The starting design is a 92-residue helical minibinder that lies against a DUF3887 domain-containing protein from Malaciobacter, with its first helix making most of the contacts and its fourth helix the remainder of the main ones.

Target sequence: MKKLIYSLLFFAVILNAGMNNNNEIQMQQIKNMSAEEFSRLLASETSKSLPITLDAVTTVIKSIAFGKSVQYYKTLNLEHPRLKEIWDTKKEEFKVALFEQDSKMVCYTELLNYMIVNKNVVLKYFYTDTNHRPLFNYSVEKEDCLKFK

Starting binder sequence: QKLSLQQLLQFLWQKSFFNKIINDLDDDDVAKLAKTLTQAINQLDDDIDEDEQEIYDEVKEAIKEFADDGDIEDLHDTIDDLSEKYFKIKSK

Backbone model:
Amino acid sequence: MKKLIYSLLFFAVILNAGMNNNNEIQMQQIKNMSAEEFSRLLASETSKSLPITLDAVTTVIKSIAFGKSVQYYKTLNLEHPRLKEIWDTKKEEFKVALFEQDSKMVCYTELLNYMIVNKNVVLKYFYTDTNHRPLFNYSVEKEDCLKFK
Amino acid sequence: QKLSLQQLLQFLWQKSFFNKIINDLDDDDVAKLAKTLTQAINQLDDDIDEDEQEIYDEVKEAIKEFADDGDIEDLHDTIDDLSEKYFKIKSK
């Protein structure tokens, strides 16, 4: 129950920033924000709920705005036996799958798609181990969302 | 707290992704996951649009089929397709 509630809160925060209600006027007001204003709003609202465990191996621990970008810091629990096996034998395939997951979730969200494509907002994902050592990072940018039609 | 259909789809997508990539689910794992996904449906706002109703019905059917056959790859692929369909309906 607690993990389900925390996971739902993370998605609610992201969607509330982009789809807080179906009022066309409020949607237009958000779409008229600068990339910097939107990035600050999203990072600020997300941070109120952090840390959030998304699944058995992934926790979002920090979100900050930097210019037009929203940065997300996520930990991967490489001590989990099944993730460790994947990391040791299929690391690059796993990274590609994770990038595709992150980009689809963002690009299929109408307001985030709009801000990324039309306002040049960038979502940056920084993955660390549970000791906060860097593992890899990537960004979801305009060209990434354009691939999803 | 009530969920929108978009929030439900993203939640289902996140949960099925991990289990597709990392896990070989046994019967107990399938039952636990199916229960979790059903609990998320129970948080859905009752006031969904008519054009969202078909997607909602397909989500319910996909979870039911997953509970019966344990095919996490099929579940994830279905949620992926429904998320794309939802985005296309809402992008005017």

At one end of the interface, binder Leu3, Gln6, Gln7 and Phe11 meet the target's N-terminal helix. In the middle, binder Gln10 and Trp13 engage the region around target Met105, while Phe17 and Phe18 cover nearby helix, strand and loop residues. Binder Ile21 and Ile22 occupy the far end. From the fourth helix, Asp80 forms a salt bridge with target Lys104, and Glu84 and Phe87 rest on target Tyr108.

All structures and binding outcomes here are computed, with no affinity measurements behind them. Each candidate makes one replacement in the running best, which is initially the starting design.

Let's talk about I22H. It is predicted to hurt binding badly. Binder Ile22, on the first helix, packs against target Arg82 and Ile86, whereas the histidine variant yields no reliable bound structure. A flat, polar ring is probably a poor substitute for a branched hydrocarbon here, so isoleucine stays.

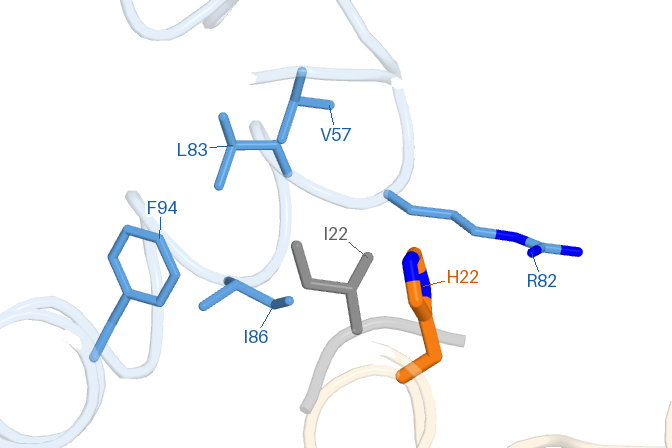
The I22H site near target Arg82, Leu83 and Ile86, with the old side chain gray, the new one orange and target residues blue. Here and below, any dashes link polar atoms that lie close in one sampled model; the discussion ignores those that don't recur across predictions.

The Q6K variant's predicted binding falls far short of the running best. Binder Gln6, early in the first helix, touches target Leu15 and Thr109 and hydrogen-bonds to the backbone of Tyr108. With lysine, the complex cannot be modelled with confidence. The site may not accommodate a longer, charged side chain in place of a neutral amide.

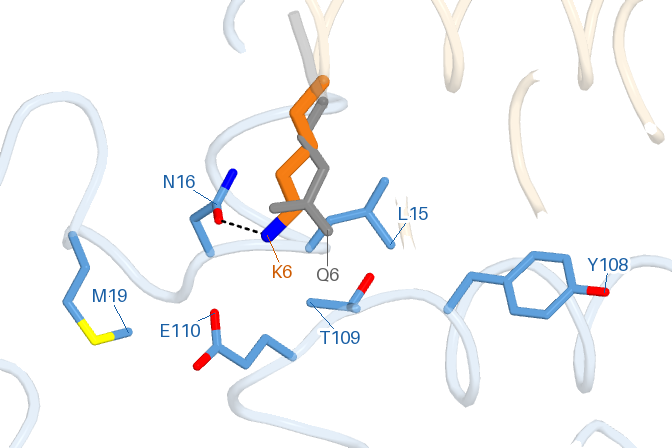
Q6K beside target Leu15, Tyr108 and Thr109.

With the running best as the baseline, F17K sharply lowers predicted affinity. Binder Phe17 lays its ring against Ala97, Leu98 and Gln101 on a target helix, and the lysine variant finds no convincing placement. The likely cost is losing a broad nonpolar surface while bringing a charge into a greasy patch.

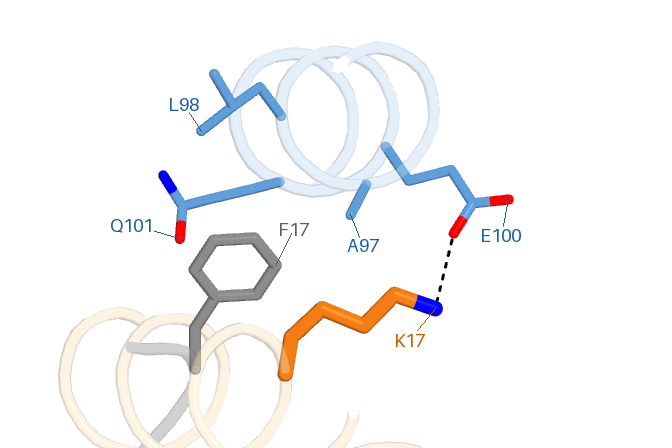
F17K facing target Ala97, Leu98 and Gln101.

Status of F11M: predicted affinity is about level with the running best. Binder Phe11 packs against target Leu4, Ser7, Leu8 and Phe11, and methionine keeps all but Ser7. Elsewhere, binder Gln10 reaches target Leu15 and the backbone of binder Ile22 hydrogen-bonds to target Arg82, while binder Gln6 leaves target Thr109. A flexible hydrophobic chain apparently serves about as well as a ring, but without a gain, phenylalanine remains.

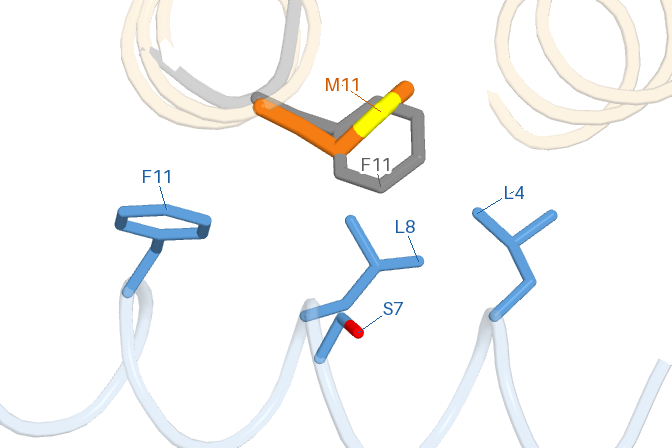
F11M among target Leu4, Ser7, Leu8 and Phe11.

Let's talk about I22D. It does serious harm to modelled binding. Isoleucine's packing on target Arg82 and Ile86 gives way to a complex too uncertain to interpret. Aspartate might seem a natural partner for arginine, but the result suggests that this position depends on nonpolar contact, which a nearby opposite charge cannot replace.

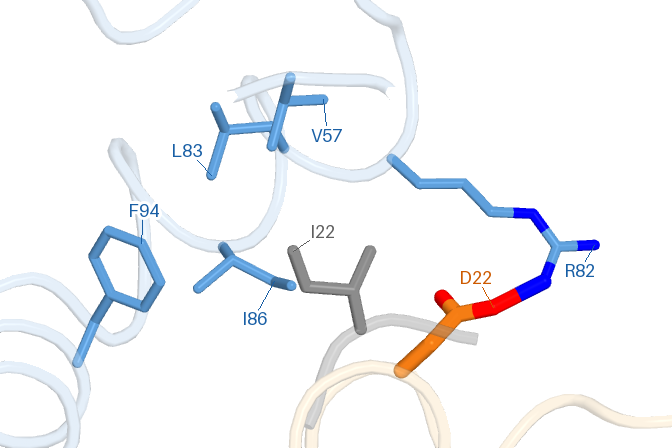
I22D near target Arg82, Leu83 and Ile86.

The F87L variant is predicted to underperform the running best by a wide margin. On the fourth helix, binder Phe87 packs against target Tyr108 and Asn113. Leucine is also hydrophobic, yet it leaves the binder without a dependable docking position. The reach and flat face of the ring may be what this surface requires.

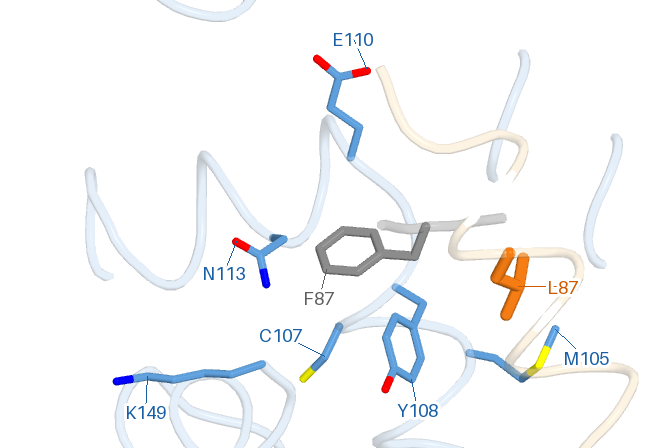
F87L next to target Tyr108, Glu110 and Asn113.

Against the running best, F18K greatly lowers computed affinity. Binder Phe18, on the first helix, covers target Asp55, Ala56 and Val57, where a strand runs into a loop. No trustworthy arrangement emerges with lysine. Despite the acidic neighbor, a thin, charged chain seems unable to stand in for aromatic packing.

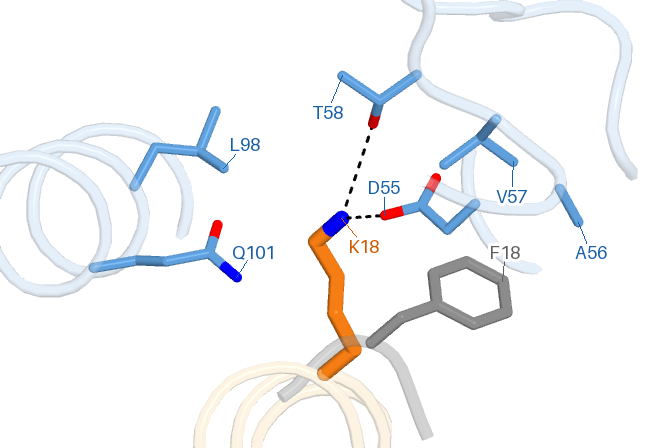
F18K alongside target Asp55, Ala56 and Val57.

Status of K88E: predicted affinity improves over the running best. Binder Lys88, on the fourth helix, has no consistent contact with the target, and glutamate only grazes target Lys149. Binder Gln10 also gains contact with target Leu15. Reversing the charge near a target lysine plausibly makes the electrostatics more favorable, although no salt bridge appears. K88E is carried forward.

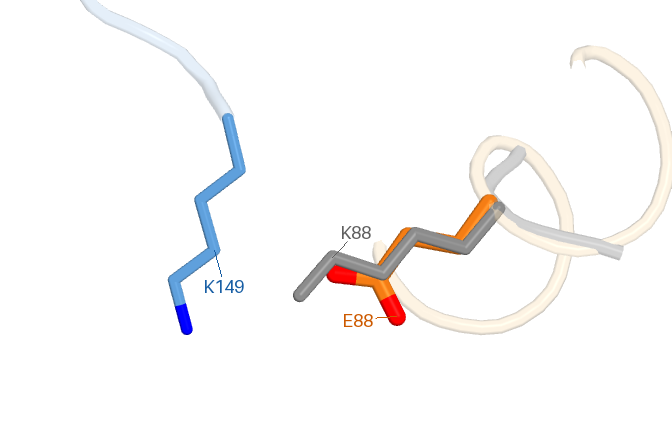
K88E with target Lys149.

Let's talk about E84R. It is predicted to help binding. Glutamate and arginine at this fourth-helix position both pack against target Tyr108, and binder Gln6 loses its contact with target Thr109, so the contacts do not explain the gain. Arginine's flat guanidinium group can sit well against aromatic rings, which is one possible reason. E84R joins K88E in the running best.

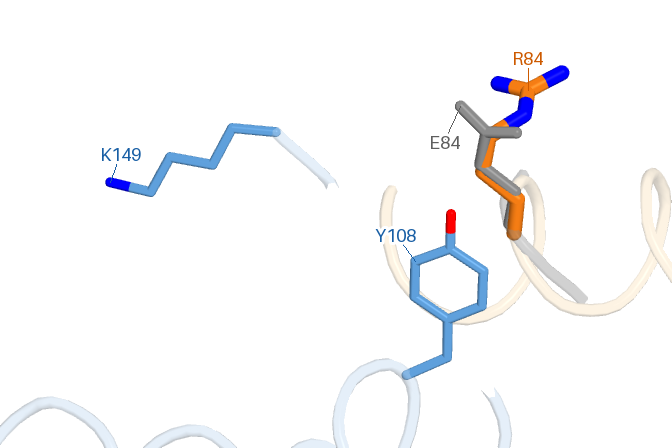
E84R near target Tyr108 and Lys149.

The F18Y variant outperforms the running best in predicted binding. In the running best, binder Phe18 touches target Asp55 and Val57, and tyrosine keeps these while regaining Ala56. Unlike lysine, it preserves the ring, and it may fill the site a little more fully. No hydrogen bond from its hydroxyl is evident. F18Y is kept.

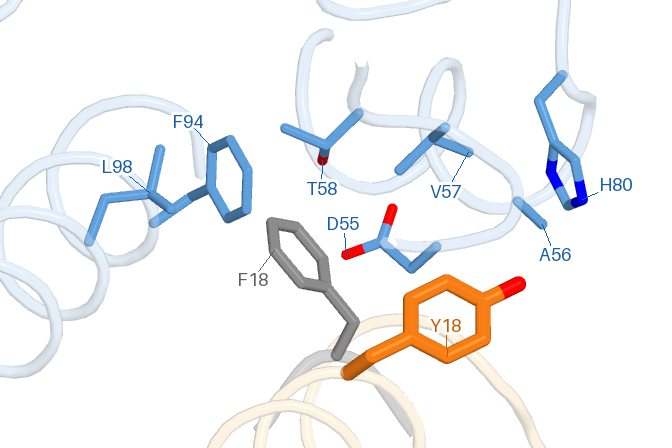
F18Y against target Asp55, Ala56 and Val57.

With the updated running best as the baseline, Q6W lowers predicted affinity steeply. Binder Gln6 still touches target Leu15 and hydrogen-bonds to the Tyr108 backbone, but the tryptophan variant has no well-defined binding mode. Its bulky ring may crowd the space between these target segments. Neither lysine nor tryptophan appears to reproduce glutamine's fit.

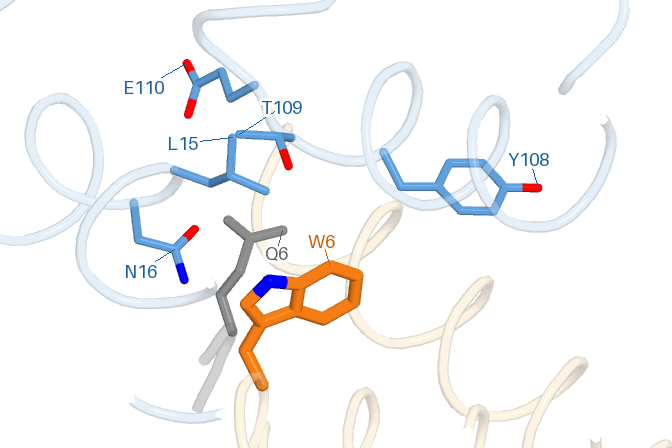
Q6W between target Leu15, Tyr108 and Thr109.

Status of I22A: computed affinity is much diminished versus the running best. Binder Ile22 now packs on target Arg82, whereas alanine only brushes Arg82 and Ile86. Elsewhere, a hydrogen bond to target Gln101 is lost from binder His76 and gained by binder Trp13. Since alanine adds no charge or polarity, this result, together with histidine and aspartate, suggests a need for sufficient hydrophobic bulk.

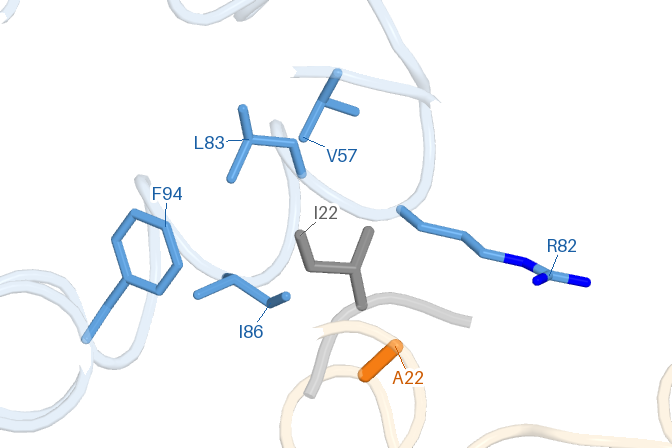
I22A near target Arg82, Leu83 and Ile86.

Let's talk about K90Q. It makes little difference to predicted binding. Binder Lys90, late in the fourth helix, makes only glancing contact with target Glu110. Glutamine packs against that residue, but binder Asp24 loses its packing and salt bridge with target Arg82. These changes may offset each other, and lysine is retained.

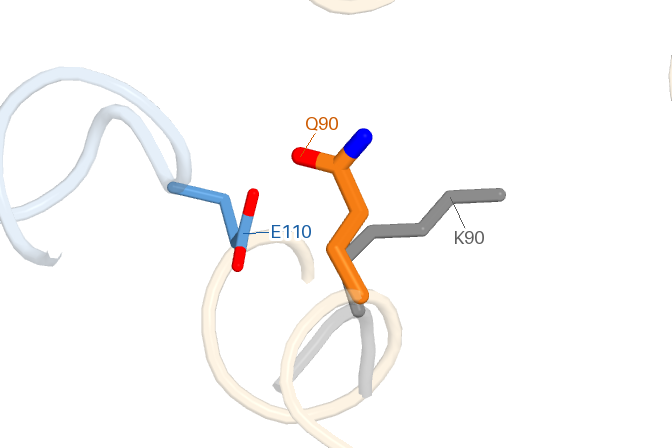
K90Q beside target Glu110.

The K90R variant's modelled binding parallels the running best. Arginine, like lysine, only skims target Glu110, and binder Ile22 loses its packing on target Arg82. With neither glutamine nor arginine shifting the outcome, position 90 looks peripheral, and the running best stands.

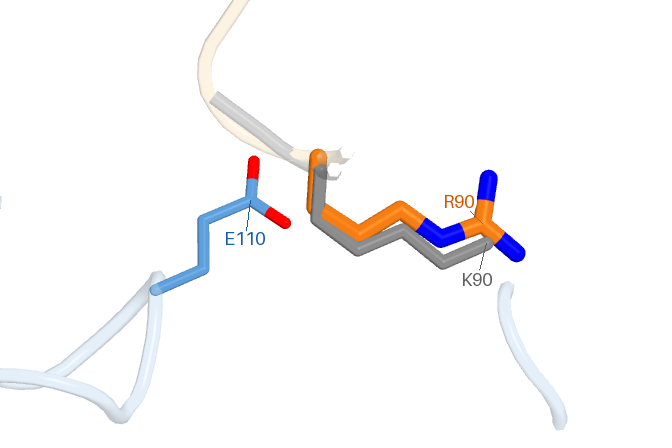
K90R beside target Glu110.

Relative to the running best, H76Y raises predicted affinity. Binder His76, on the fourth helix, hydrogen-bonds to target Gln101. Tyrosine keeps that interaction, adds a hydrogen bond to target Lys104 and packs against Gln101. Its longer reach and terminal hydroxyl seem well suited to this polar patch, and H76Y is carried forward.

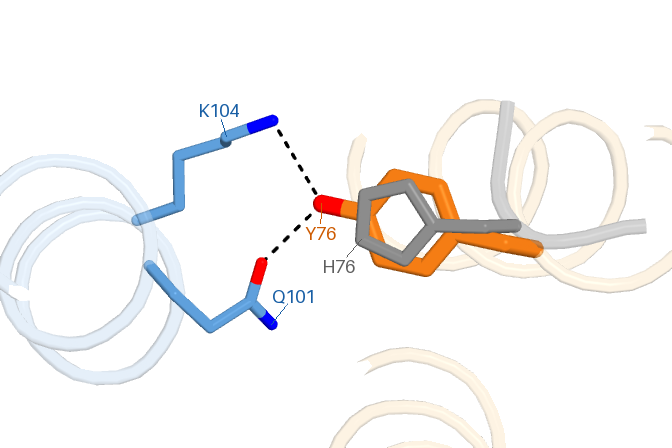
H76Y with target Gln101 and Lys104.

Status of Q6V: predicted affinity is diminished versus the running best. Binder Gln6 now shows only packing on target Leu15, which valine preserves, while binder Gln14 loses its packing on target Leu54. The local contacts leave the decline largely unexplained. Valine's shorter, branched shape or its weaker preference for helices could contribute, and glutamine stays.

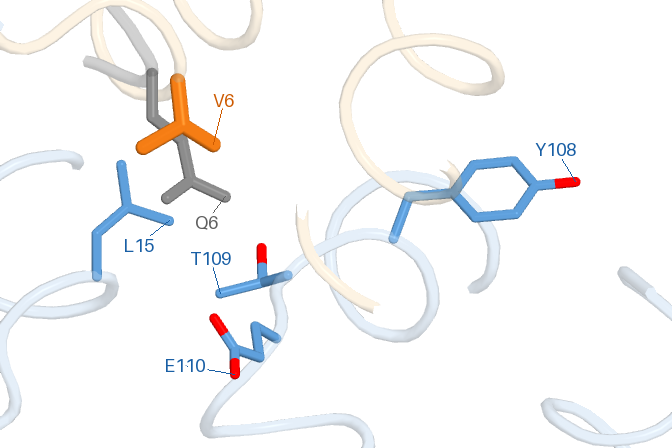
Q6V near target Leu15, Tyr108 and Thr109.

Let's talk about L3I. It leaves predicted binding essentially unchanged. In the loop before the binder's first helix, leucine and isoleucine both pack against target Leu8. Binder Gln7 gains a hydrogen bond to the Leu8 backbone, with no clear benefit. Either hydrophobic shape seems acceptable, and leucine remains.

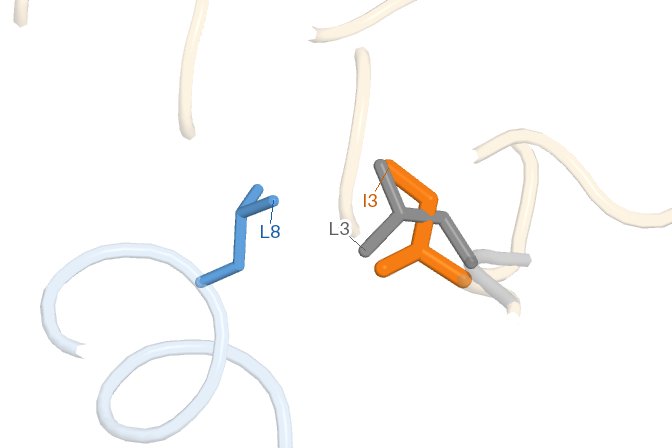
L3I against target Leu8.

The best design overall combines F18Y, H76Y, E84R and K88E. It has a confidently modelled interface and is predicted to bind far better than the starting design.

Final binder sequence: QKLSLQQLLQFLWQKSFYNKIINDLDDDDVAKLAKTLTQAINQLDDDIDEDEQEIYDEVKEAIKEFADDGDIEDLYDTIDDLSRKYFEIKSK

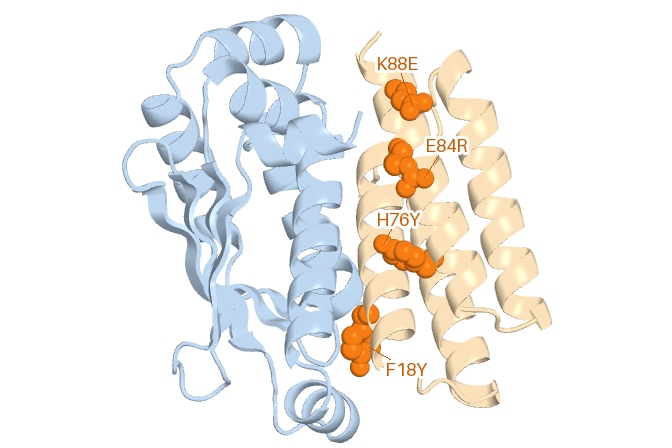
The whole final complex, with the target pale blue, the binder pale orange and the side chains changed by F18Y, H76Y, E84R and K88E as orange spheres.

For this target, the predictions favor a first helix with substantial hydrophobic side chains: phenylalanine at binder position 17 against target Ala97 and Leu98, an aromatic ring at 18, preferably tyrosine, over target Asp55 to Val57, and isoleucine at 22 beside target Arg82. Glutamine is preferred at binder position 6, whereas 11 accepts phenylalanine or methionine and 3 accepts leucine or isoleucine. Binder Gln10, Trp13, Gln14, Ile21 and Asp80 also hold contacts in the final model, though no candidate tests them.

On the fourth helix, the predictions favor tyrosine at 76 for target Gln101 and Lys104, arginine at 84 and phenylalanine at 87 against target Tyr108, and glutamate at 88. Position 90 tolerates each polar residue tried. They argue against lysine at 17 or 18, small, polar or charged residues at 22, leucine at 87, and lysine, tryptophan or valine at 6. Charge matching alone is a poor guide: binder Arg84 is favored despite lying near target Lys104, while giving up hydrophobic packing to approach an opposite charge is heavily penalized.